The starting design is a 94-residue minibinder modelled against an XRE family transcriptional regulator from Bifidobacterium.

Target: MRMFESKADFRAARERCGISQQMLASKASVKVLSVKRWEKPGEAEAPSDVQTWLGHMLDLHIQAVESALDAVEEMTETQGHAPSHVDLIYYRSQAHYDTYGRDEGDYAIVNARSREIAAILEAQGIEARFKYPEDDEAGFQRLANTR

Starting design: KKYLYVKISLLIDVKKESVEKVREKLEKKLEKAAKENGLSDKNIKILKKYIEEALKFFELAKKKGIKNLFIVIQLLDDGGGFKNVSIQFFFFSD

Modelled complex:
Amino acid sequence: MRMFESKADFRAARERCGISQQMLASKASVKVLSVKRWEKPGEAEAPSDVQTWLGHMLDLHIQAVESALDAVEEMTETQGHAPSHVDLIYYRSQAHYDTYGRDEGDYAIVNARSREIAAILEAQGIEARFKYPEDDEAGFQRLANTR
Amino acid sequence: KKYLYVKISLLIDVKKESVEKVREKLEKKLEKAAKENGLSDKNIKILKKYIEEALKFFELAKKKGIKNLFIVIQLLDDGGGFKNVSIQFFFFSD
């Protein structure tokens, strides 16, 4: 395995990034069964270009999570205390993300980053709250309308 | 492997910052990243587009009374067909 030392590492990375087997299959222009085989012992490994793609997605994921955690640390240092909570925007579907997101990305990938940030902050005693864009209706509704 | 990765991020005290000050800070970070990484004109234009999205979001956050806003803009380009640009926003309380 070129990028990943095991099929378990490959599967874990895919799941960590919020990438479904169907999404990966679509990206690689293969059937979902091929992705299932790539993750099953004794079957073929994922092609090197697929592994490279997933490695890049994992790098982006790790960097986004680290950036958010660094920001909390910066705020703590500047203010002399950690924030009481962090609000993390969560999405119900790709259509929901296409409406409220500000890039061309996939909603499940962003949600996976937010879940990991929340887990780490909670372990540090910082409350994480998930909100849909419309939960703070006036502000986020206006953001969607100004796209 | 070698690939281009650029991160432009900024933690903003929303009530203390003006749009022009935030623009200045983000533009300076872009200028630094462009020099350090030899960014193409195409990638500079893309990152400027996302800075404008960040400024629009900052303006709305300011009207909404958000206290602290963290913005992350990422670009990864491996020169071989993979290119991803994303922007993400986080709200922190005091």

The binder's third strand pairs with the target's strand at H85 and D87. Its first two strands lie across the target helix running from H56 to M75, while its second helix reaches target R102, D103 and F140. The structures and binding effects described here are plausible, but all are predictions and none is measured. Each round alters the parent sequence, meaning the best design up to that point.

Round 1. What does N84D, in the binder's third strand, do?

Result: Predicted binding is essentially unchanged, and the parent stays. Asparagine and aspartate are similar in shape, and both rest against target L60. The added negative charge seems to be tolerated without helping.

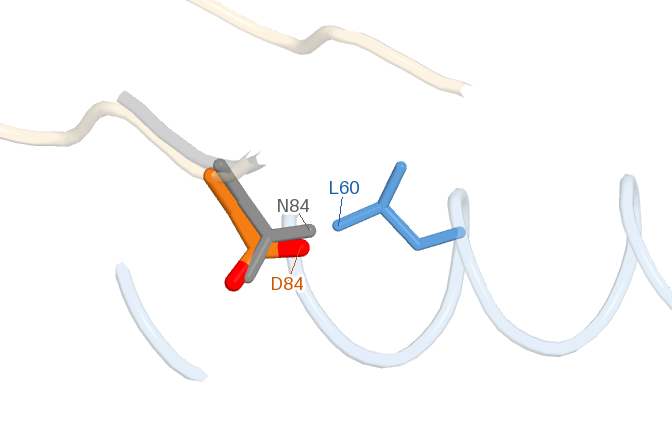
N84D beside target L60, with the old side chain in gray, the new one in orange and target residues in blue. Dashes in these pictures mark polar contacts in a single prediction; the text counts only contacts that most of the models share.

Round 2. How does Y5N/F90M, in the first and third strands, fare?

Result: It comes out ahead in the prediction and becomes the parent sequence. Binder Y5 lies against target L60 and Q63, which the smaller asparagine only grazes. At position 90, methionine keeps phenylalanine's contacts with target A68 and L88, gives up I117, and adds V72 and V86. A flexible, nonpolar chain may fit this hydrophobic patch better than a rigid ring, though neither substitution is tested alone. Binder Y3 also gains contact with target T52 and W53, while losing its hydrogen bond to D59.

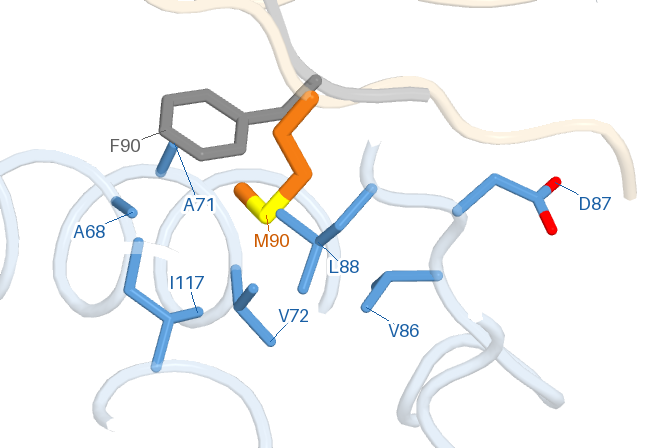
F90M among target A68, V72, V86, L88 and I117.

Round 3. What follows from F70V, in the second strand?

Result: The modelled interaction gets weaker, so F70 stays. Its ring spans target S67, A68 and A71, whereas valine reaches only A71. These small target side chains probably leave a space that takes a large residue to fill.

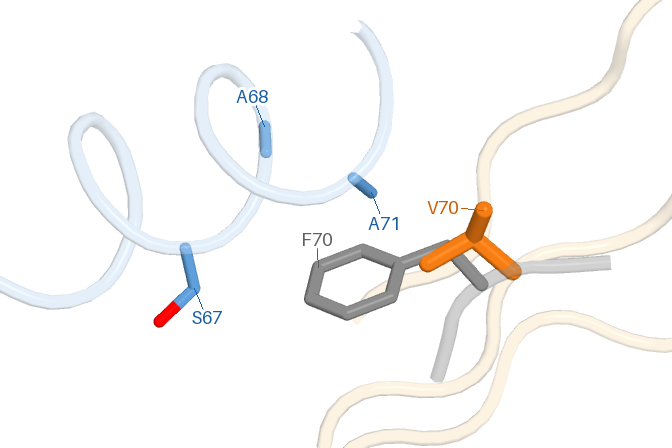
F70V opposite target S67, A68 and A71.

Round 4. What happens with L11K/Q74E, in the first and second strands?

Result: Predicted binding is sharply reduced, and the pair is discarded. In the parent, binder L11 leans on target E74 and M75, and binder Q74 hydrogen-bonds to target Q63, R113 and the L60 backbone. The variant cannot be placed reliably on the target, so its contacts are unknown. Glutamate cannot normally donate a hydrogen bond as glutamine does, and lysine brings charge beside a methionine. Either could be responsible.

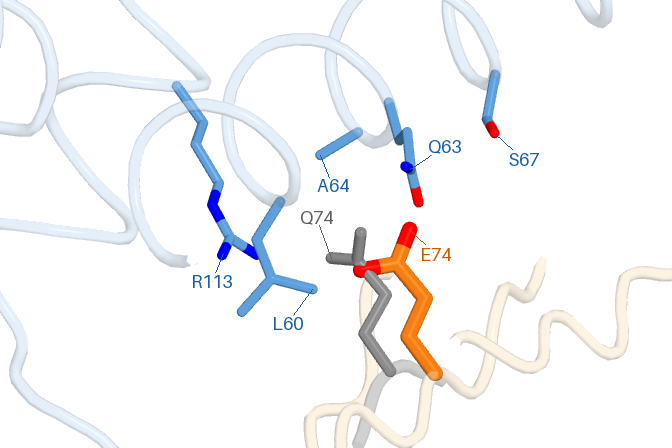
Q74E with target L60, Q63 and R113.

Round 5. How does Q74I/L76I, both in the second strand, compare?

Result: Predicted binding holds level, and the parent is retained. Binder I74 trades glutamine's hydrogen bonds for packing against target L60, Q63 and A64. Binder I76 keeps leucine's contacts with target H56 and L60 and adds D59. The extra packing may offset the lost polar contacts.

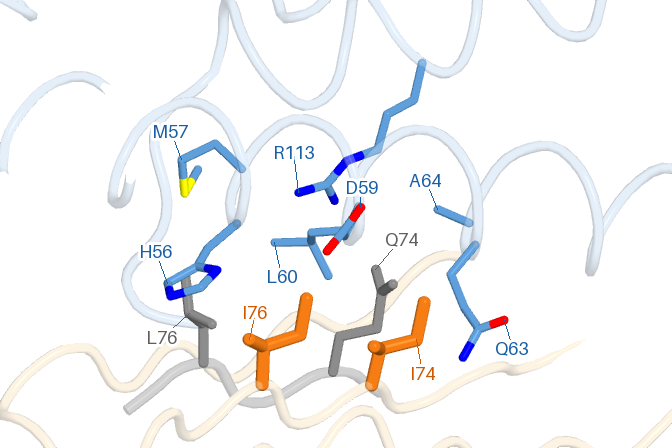
Q74I/L76I along target H56, D59, L60, Q63 and A64.

Round 6. What is the effect of A61R/M90H, in the second helix and third strand?

Result: The modelled interaction is about as strong as before, and neither substitution is kept. Binder A61 has no consistent partner, and arginine merely brushes target P133, D136 and E137. The more polar H90 retains target L88 but loses A68, V72 and V86. The contacts do not explain why that loss costs so little.

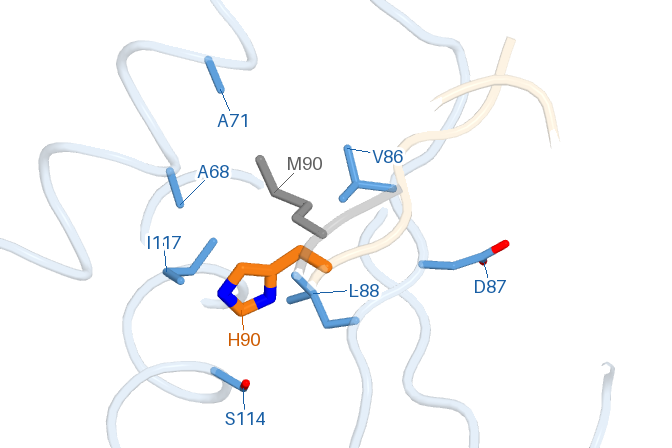
M90H near target A68, V86 and L88.

Round 7. What does L76I do by itself?

Result: It is predicted to impair binding severely, so leucine remains. Isoleucine still meets target L60 but now misses H56. Branching close to the backbone may limit its reach here. Yet it does reach H56 alongside Q74I in round 5, so its fit appears to depend on that neighbour, and the contacts hardly account for so large a drop.

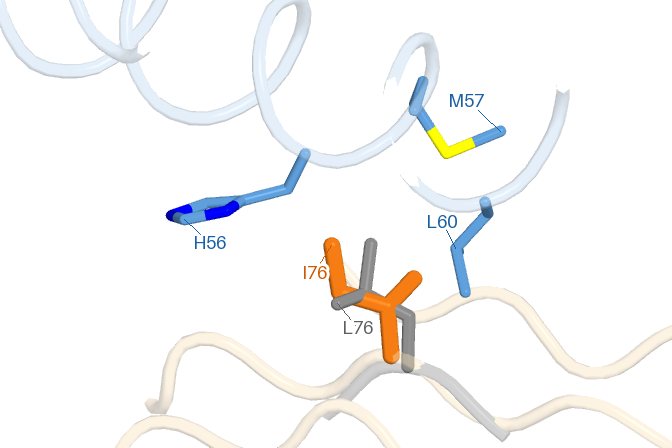
L76I beside target H56 and L60.

Round 8. How does F70M/D94G, in the second strand and at the C-terminus, turn out?

Result: It comes out far behind in the prediction and is dropped. Like valine, methionine at binder position 70 keeps only target A71. Binder D94 touches target P83 and hydrogen-bonds to the S84 backbone, while glycine makes only a glancing contact with S84. Losing the ring probably contributes, as in round 3, but the two effects cannot be separated.

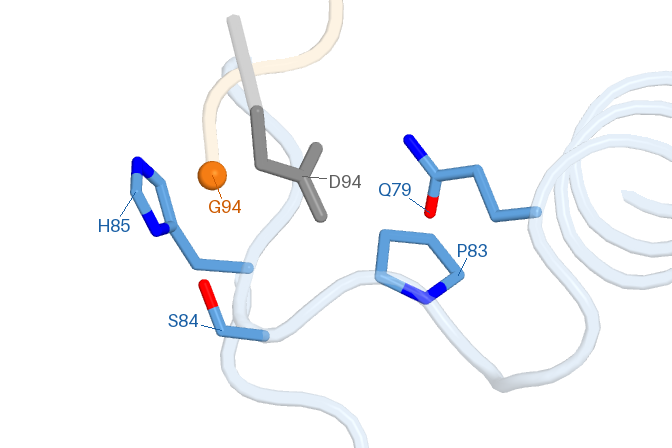
D94G near target P83 and S84.

Round 9. What comes of F92I, in the third strand?

Result: This substitution is predicted to boost binding and joins Y5N/F90M in the parent sequence. Isoleucine keeps the ring's contacts with target P83 and V86, and meets A71 in place of V72 and M75. Next door, binder S93 recovers hydrogen bonds to target S84 and H85 that it has in the starting design. A compact, strand-favoring side chain may let the two backbones pair more closely.

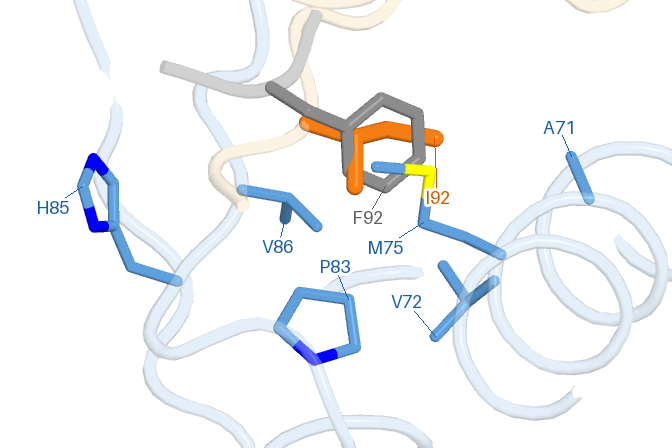
F92I among target A71, V72, M75, P83 and V86.

Round 10. What does K7S, in the first strand, do?

Result: Predicted binding scarcely moves, and lysine is kept. Binder K7 hydrogen-bonds to target S67, whereas the short serine only skims Q63. That bond appears dispensable, although new packing by binder N5 on target L60 and by binder L11 on target A71 may compensate.

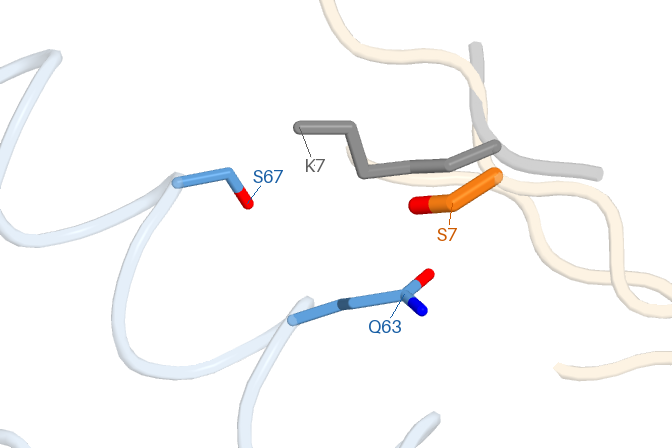
K7S near target Q63 and S67.

Round 11. How does S93N, just beyond the third strand, fare?

Result: The prediction puts it level with the parent, which stays. Both residues hydrogen-bond with target S84 and H85, and asparagine extends the network to D87. The added bond may gain little because these polar groups could otherwise bond with water.

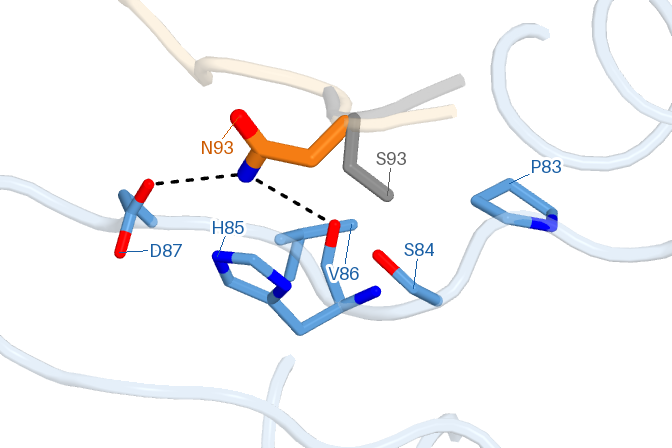
S93N beside target S84, H85 and D87.

Round 12. What happens when the two are combined as K7S/S93N?

Result: Predicted binding is again unchanged, and the pair is not adopted. Binder S7 lacks the bond to target S67, and binder N93 engages target S84, H85 and D87 as it does alone. Binder N5 switches its hydrogen bond from target Q63 to H56. Two individually neutral substitutions remain neutral together.

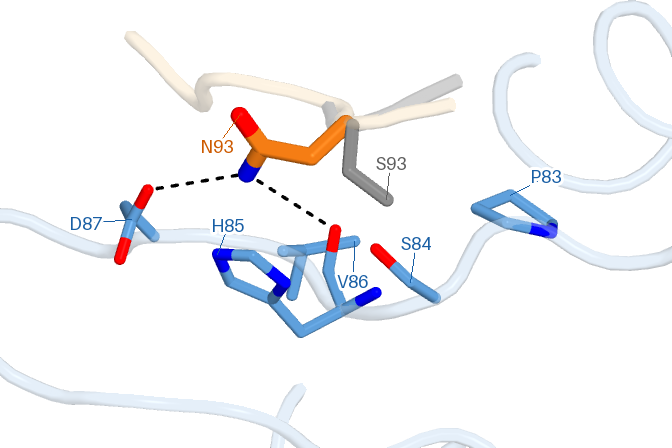
S93N, from the K7S/S93N variant, with target S84, H85 and D87.

Round 13. What is the effect of Q88F, in the third strand?

Result: The modelled interaction is neither clearly stronger nor weaker, so Q88 remains. Glutamine lies along target R113 and hydrogen-bonds to S114. Phenylalanine loses that bond but keeps R113 and adds target L88, V110 and I117. This mixed surface seems to accept either polar bonding or hydrophobic packing.

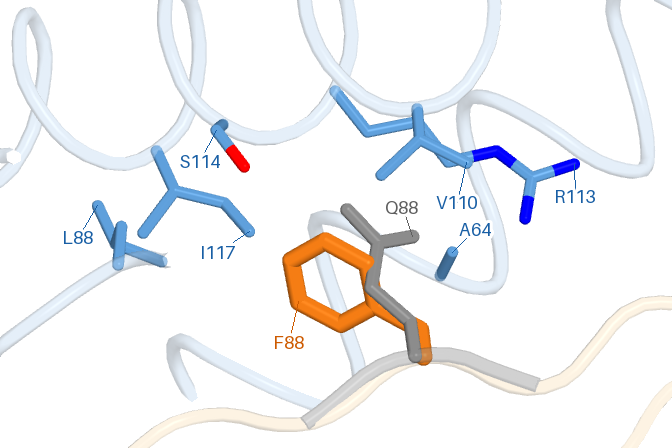
Q88F among target L88, V110, R113, S114 and I117.

Round 14. How does L76E, in the second strand, compare?

Result: Predicted binding is reduced, and L76 is retained. Glutamate touches target H56 and L60 just as leucine does, so the partners alone do not explain the result. The likely cost is partly burying a carboxylate against the nonpolar L60.

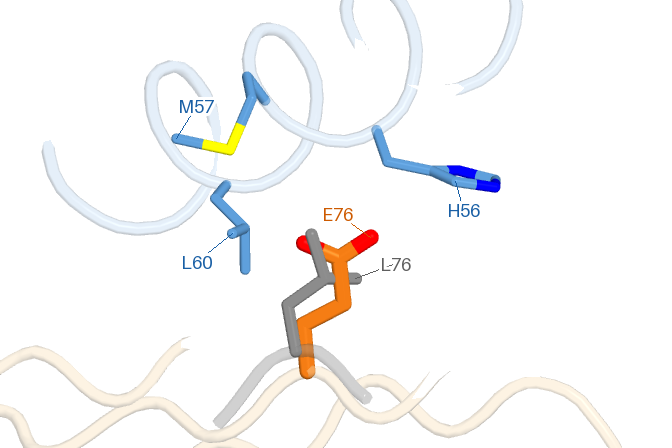
L76E beside target H56 and L60.

Round 15. What follows from F89K/D94E, in the third strand and at the C-terminus?

Result: The pair is predicted to diminish binding and is set aside. Binder F89 rests against target R102. Lysine gains packing and a backbone hydrogen bond with target I89, plus a hydrogen bond to target Y91, but puts its positive charge near R102. Binder I87 also loses its backbone bond to target D103. Binder E94 preserves aspartate's backbone bond to target S84, so repulsion at position 89 is the likelier cause, though it is not isolated.

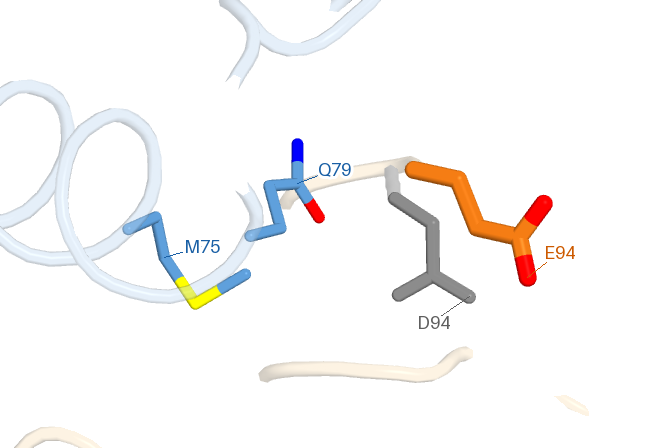
D94E with target M75 and Q79.

The best design overall carries Y5N/F90M/F92I. It comes out ahead of the starting design in the prediction, and its interface is modelled with confidence.

Final design: KKYLNVKISLLIDVKKESVEKVREKLEKKLEKAAKENGLSDKNIKILKKYIEEALKFFELAKKKGIKNLFIVIQLLDDGGGFKNVSIQFMFISD

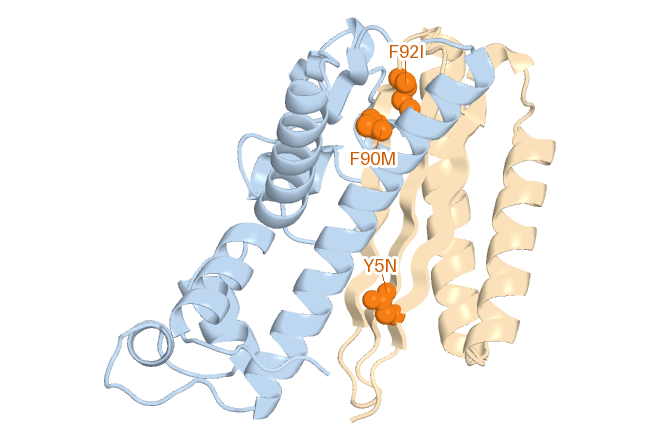
The final complex, with the target in pale blue, the binder in pale orange and side chains that differ from the start as orange spheres.

The predictions favor a binder whose residues 91 to 94 pair with the target backbone from S84 to D87, supported by nonpolar side chains of suitable shape. Isoleucine is preferred to phenylalanine at binder position 92, against target A71, P83 and V86. Methionine suits position 90 beside target A68, V86 and L88, although its benefit is seen only together with Y5N, and histidine is tolerated there alongside A61R. Position 70 appears to need a broad aromatic ring over target S67, A68 and A71, and position 76 does best with leucine against target H56 and L60.

Binder positions 7, 84, 88 and 93 accept the alternatives tried without a predicted gain. The predictions argue against replacing F70 with valine or methionine, against glutamate at 76, and against isoleucine there unless Q74I accompanies it. With less certainty, because each comes from a paired substitution, they also disfavor lysine at 89 near target R102, new charges at 11 and 74, and glycine at 94.